# Fitting a minibinder to a DUF1491 protein

How do you cover a greasy patch that is ringed with charge? This site on a DUF1491 family protein from Pleomorphomonadaceae sets prolines and phenylalanines among acids and arginines, so a binder has to bury nonpolar surface while accommodating charges of both signs. We start with an 80-residue helical minibinder and make each swap on the current lead, the best design so far. Every structure, gain and loss here is a computational estimate, not a measurement.

Target sequence: MRVTTDFWVSAYVRRRNDGGRFTAVVRRGSAEAGAVFVKISRLDGTADLFAPLPQAFFGEGETATTGGRIFEQVMVAAPEADVDSRLASERRFDPDCWIVESESRDGGHDLDVRSADDLG

Starting binder: SEERRFILRELRVFIRILLRLQGREPELEEFGEKYDFNSLEGLEAQESFFPPPKNEVQRRFYEGFKKYLEKMREVLEREQ

Here is the predicted structure of the unmutated complex.
């Protein structure tokens, strides 16, 4: 079963906000097929950035808990301006992408985070 | 068109990761400007952009890239 990007993002945003973490979509992309980037603002001038990993490497049963999206952390507590600059570059490469920002002082993200080295 | 968009999303993810694994992340925008994802000529030119993979992780993502490039070629041929 394939979850649209719009549905996945809506569910993620609702889940984060229900947990008390202010979260918003700052860029909308393709409703059905957009890639999703997630920025976690630590509220100290730094942020984390999570980029998508290929859905093609999933087994059919692996994604039930996250709606089929896995991420890799590509920036760790970096200056927020550097994260925003990276996101600007990603937007230019992929006009269909979504950007979601969430606030979390402790860096919590509620994402399925993996390393490219571990796929396959 | 929606099938094409799904394939394109995965293709872009593979390209991004391959560039990172090769230490070439600054080339991301150049790649996007150089290759047209919506033409058969643009797709064919992409295959030679990446050198042969140097390790197993690169090989997995390179094979995924080639698979999705072929899927895109098939969709474009069907549509034109």

## 1. R12K and V13I

Suppose R12K and V13I are introduced into the binder's first helix. What happens to binding? It is predicted to improve, and this design becomes the current lead.

R12 forms salt bridges with target D94 and D96. K12 keeps the D94 bridge and adds a hydrogen bond to the backbone of target F93. I13 meets the same target stretch as valine, P52 to P54, with a larger nonpolar side chain. Either swap could account for the gain.

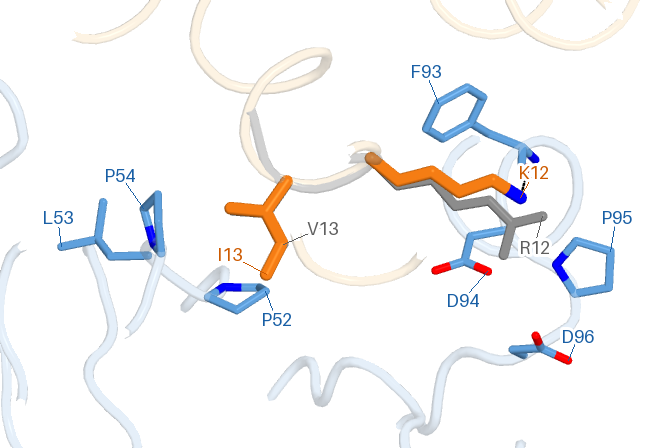
R12K and V13I near target P52–P54 and F93–D96, with old side chains gray, new ones orange and target residues blue. Throughout, dashed lines are the polar contacts of just the one model drawn; the text counts only contacts that most of the models share.

## 2. K12Y

Is K12Y expected to increase affinity? No, a large decrease is expected.

Tyrosine still lies against target F93 and D94, but lysine's salt bridge and backbone hydrogen bond are gone. Covering this spot is apparently no substitute for pairing with its polar groups.

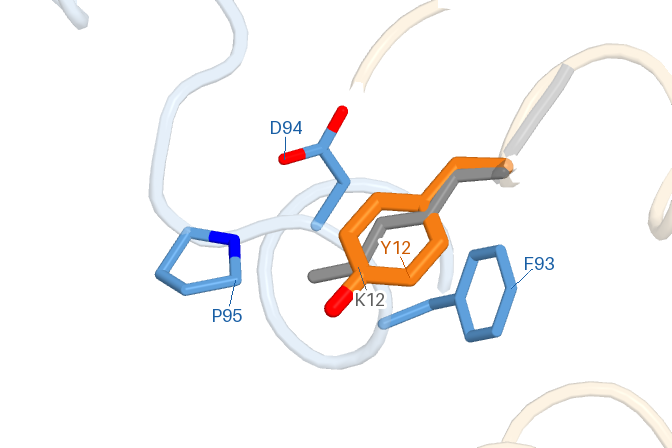
K12Y beside target F93, D94 and P95.

## 3. F6L and V57A

Is binding preserved, improved or reduced after F6L and V57A? Reduced, according to the prediction.

In helix 1, L6 retains phenylalanine's contact with target R2 and adds A33. In helix 4, V57 rests against target D117 and G120, whereas alanine only grazes D117. Smaller side chains may bury less surface, but the effects of these swaps can't be separated.

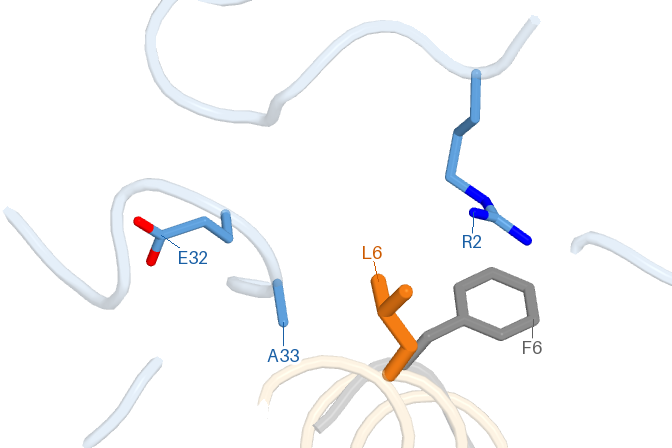
F6L beside target R2, E32 and A33.

## 4. R16A

What should we expect R16A to do to binding strength? Probably strengthen it, so the swap joins the current lead.

On helix 1, R16 touches target F37 and F93 and forms salt bridges with E90 and D94. Alanine makes no lasting contact, and binder E25 also loses its bridge to target R86. These losses don't explain the gain. Perhaps confining a long, charged side chain and stripping away its water costs more than its contacts repay.

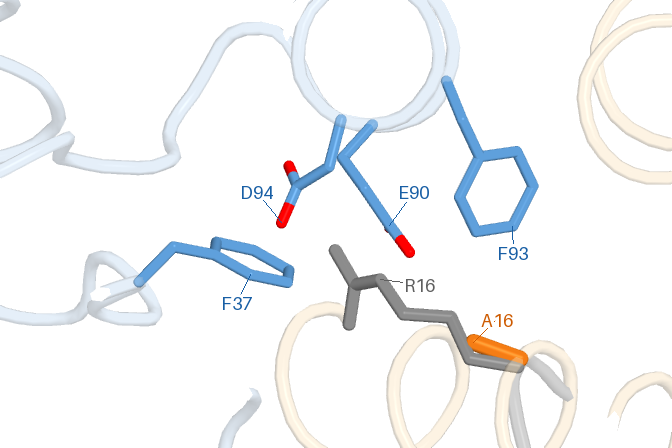
R16A with target F37, E90, F93 and D94.

## 5. F6E

What does F6E do to affinity? It sharply reduces the predicted affinity.

Like phenylalanine, glutamate sits against target R2, and it even adds a salt bridge there. Exposed ion pairs compete with water, so this one may be worth less than a broad ring laid against the arginine.

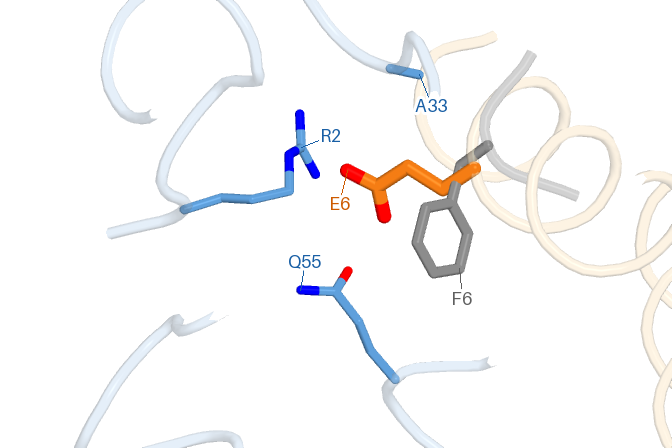
F6E near target R2, A33 and Q55.

## 6. E2S and K12M

Suppose helix 1 takes both E2S and K12M. How does binding respond? It is predicted to weaken greatly.

S2 replaces a like-charge encounter with target E32 with a hydrogen bond. M12 stays against target F93 and D94 but gives up lysine's hydrogen bond and salt bridge. That echoes K12Y and suggests the missing charge matters, though E2S could share the blame.

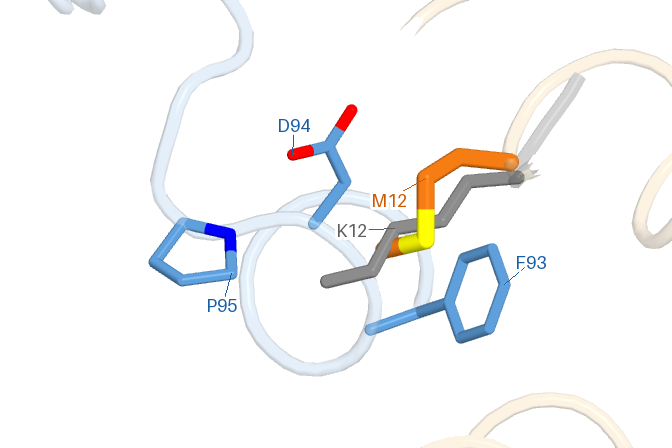
K12M beside target F93, D94 and P95.

## 7. E25R

Is E25R, in helix 2, expected to raise affinity? No, a steep drop is expected.

E25 only brushes target R86 in the current lead, while arginine brings a positive charge close to target R92. Binder K12 also loses its hold on target F93, and binder R20 its bridge to target E72. Repulsion may be shifting the binder across the site.

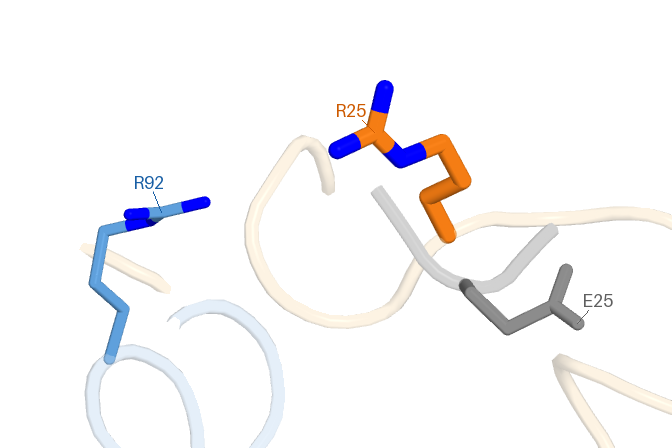
E25R near target R92, with the old binder overlaid on the new pose.

## 8. R20I

Does R20I preserve, improve or reduce binding? It reduces modelled binding by a wide margin.

From helix 1, R20 pairs with target E72 and leans on V74, although it sits near the positive R86. Isoleucine merely skims target R86. Losing the bridge and the packing seems to outweigh any relief from repulsion.

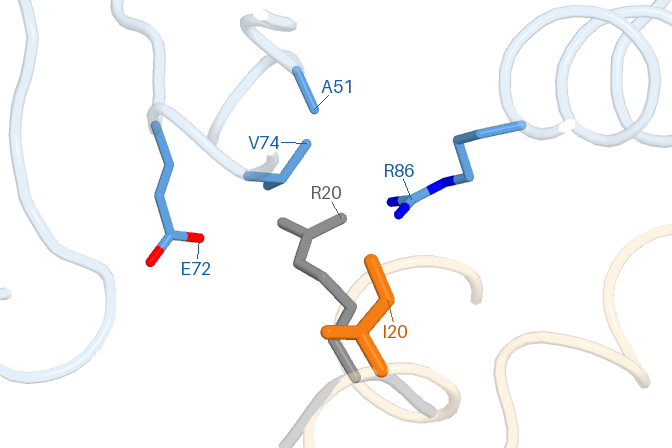
R20I among target A51, E72, V74 and R86.

## 9. E29D and R60L

What, if anything, would you expect E29D and R60L to do to binding? The prediction is a much weaker interaction.

In helix 2, E29 lies against target S89 and R92 and forms a salt bridge with the latter. The shorter aspartate holds neither. In helix 4, R60 hydrogen-bonds to the backbone of target L119 and touches G120, while leucine simply rests against L119. Both swaps remove polar contacts, so this design alone can't apportion the loss.

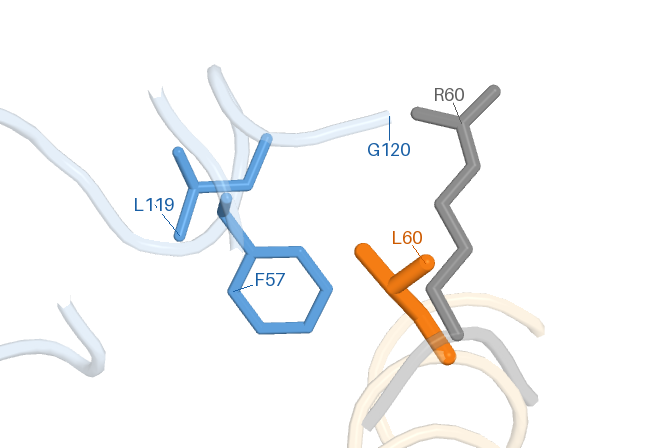
R60L near target F57, L119 and G120.

## 10. F61Y

What does F61Y do to affinity? It raises the computed affinity, and the swap is carried into the current lead.

This helix 4 ring keeps its contacts with target P54, F57 and A116. As tyrosine, it also reaches target L119 and hydrogen-bonds to the A116 backbone. The hydroxyl plausibly adds a polar anchor without sacrificing packing. Elsewhere, binder E25 regains its bridge to target R86, while binder R60 loses its hydrogen bond to target L119.

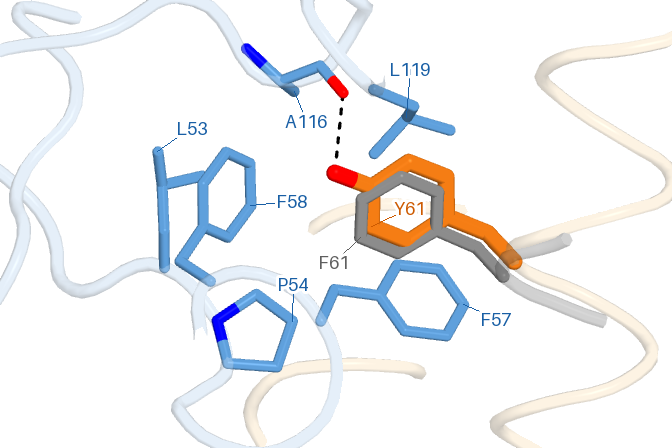
F61Y among target P54, F57, A116 and L119.

## 11. F6E with Y61 in place

Suppose F6E is made on this newer lead. What happens to binding? It is again predicted to weaken.

Where phenylalanine rests on target R2, glutamate now scarcely reaches R2 or A33 and forms no bridge. Binder R9 and E10 also lose hydrogen bonds to target Q55 and A56, respectively. With or without a salt bridge, glutamate seems a poor replacement for the ring.

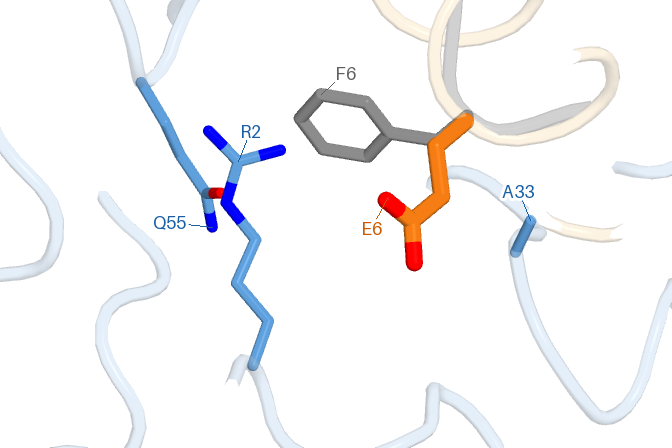
F6E with target R2, A33 and Q55.

## 12. E10D

Should E10D increase affinity? No, a decrease is expected.

From helix 1, E10 fits against target P54 and Q55 and hydrogen-bonds to the backbone of Q55 and A56. Aspartate has the same charge but is one carbon shorter, and makes only glancing contact. Reach appears to be what counts.

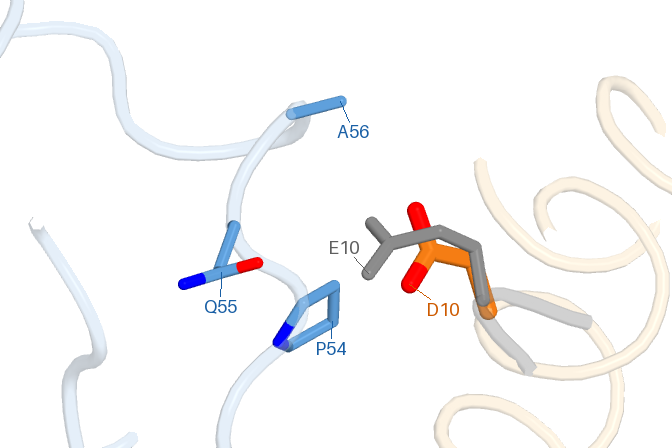
E10D beside target P54, Q55 and A56.

## 13. F37M

Is binding preserved, improved or reduced by F37M, in a binder loop? It is predicted to be reduced.

Methionine makes fuller contact with target F93 than the phenylalanine does, so local contacts don't explain the result. Binder R60 does lose touch with target F57, which might reflect a wider adjustment.

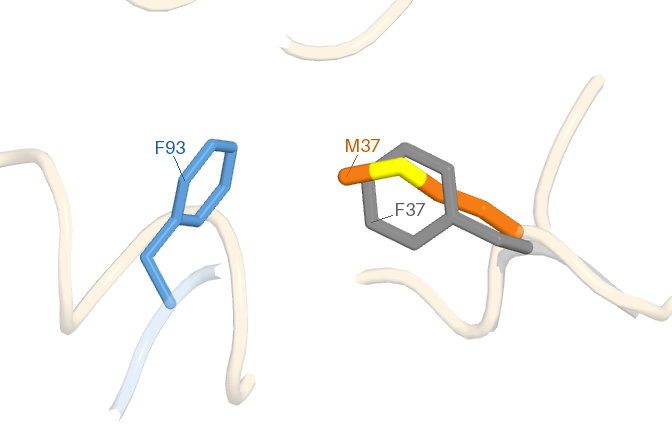
Binder swap F37M beside target F93.

## 14. E56A

What would you expect E56A, in helix 4, to do to binding strength? Weaken it, the prediction says.

Neither side chain has a stable contact with the target, and the interface offers no clear explanation. The glutamate may matter within the binder itself.

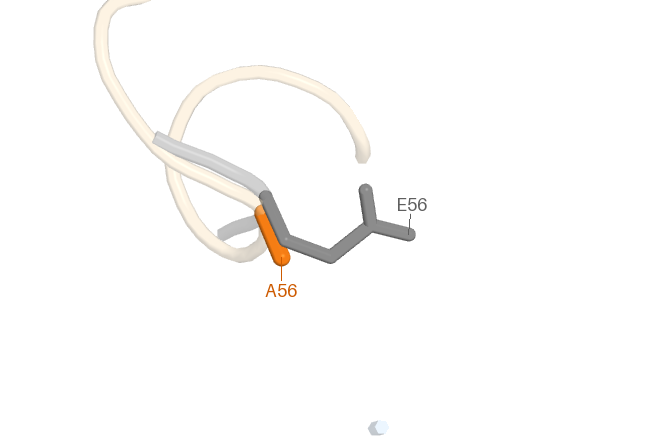
E56A, with no target residue near enough to draw.

## 15. E29D

What does E29D alone do to affinity? It lowers the predicted affinity substantially.

Aspartate again loses glutamate's contacts with target S89 and R92, including the salt bridge. Binder K12 also comes away from target F93, and binder R20 from target V74. Shortening this side chain is enough for a large loss without R60L, probably because the acid no longer reaches its partner.

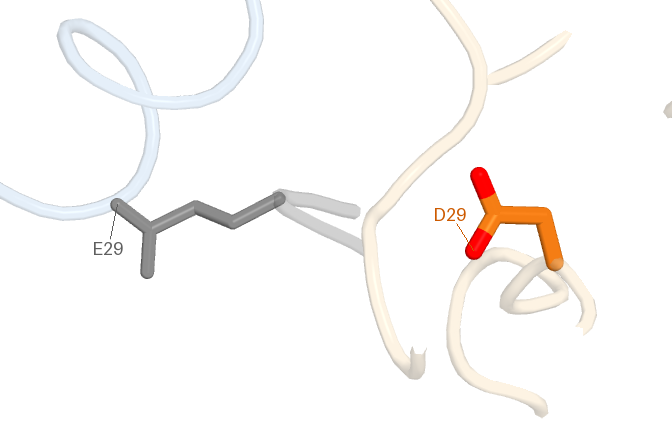
E29D, with the old binder overlaid on the new pose and no target residue near enough to draw.

## 16. Y68I

Suppose Y68I is introduced into helix 4. What becomes of binding? It is expected to weaken greatly.

Tyrosine rests against target A56, while the shorter, branched isoleucine finds no consistent partner. Binder E25 and R60 also lose contacts with target R86 and F57, respectively. The long ring may help seat this edge of the binder.

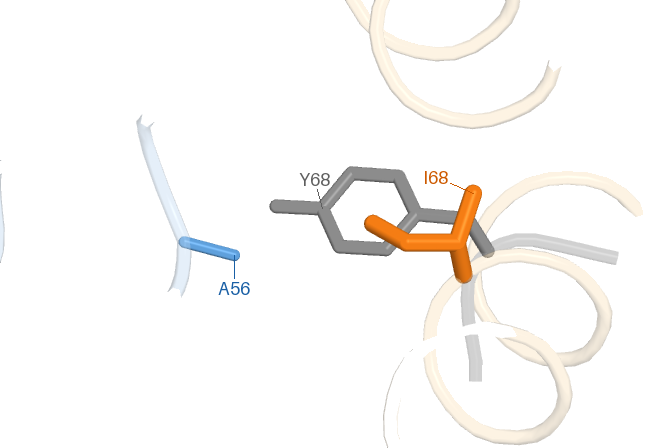
Y68I near target A56.

## What this target wants

The best design overall is design 10, which carries R12K, V13I, R16A and F61Y. It is predicted to bind far better than the starting binder, and its interface is modelled with confidence.

Final binder: SEERRFILRELKIFIAILLRLQGREPELEEFGEKYDFNSLEGLEAQESFFPPPKNEVQRRYYEGFKKYLEKMREVLEREQ

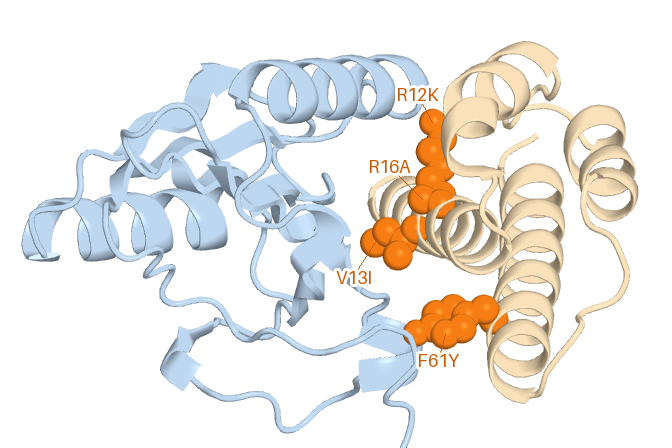
The final complex, with the target pale blue, the binder pale orange and the side chains changed by R12K, V13I, R16A and F61Y as orange spheres.

The predictions favor nonpolar cover for target P52–P54 and F57, supplied by binder I13, F14, I17 and Y61, with I15 and L28 against target F93. At binder position 61, tyrosine is preferred to phenylalanine, probably because it also bonds to the target backbone. The rings of binder F6, F37 and Y68 fare better than the replacements tried.

Around that core, they favor charges long enough to meet their partners: lysine at binder position 12 for target D94 and the F93 backbone, arginine at 20 for target E72, and glutamates at 10, 25 and 29 for the target's Q55–A56 backbone, R86 and R92, respectively. They also favor keeping binder E56, for unclear reasons.

They argue against shortening binder E10 or E29, removing the charge at 12 or 20, or reversing it at 25. Nor does every salt bridge earn its place: at binder position 16, a small alanine is favored over a well-connected arginine.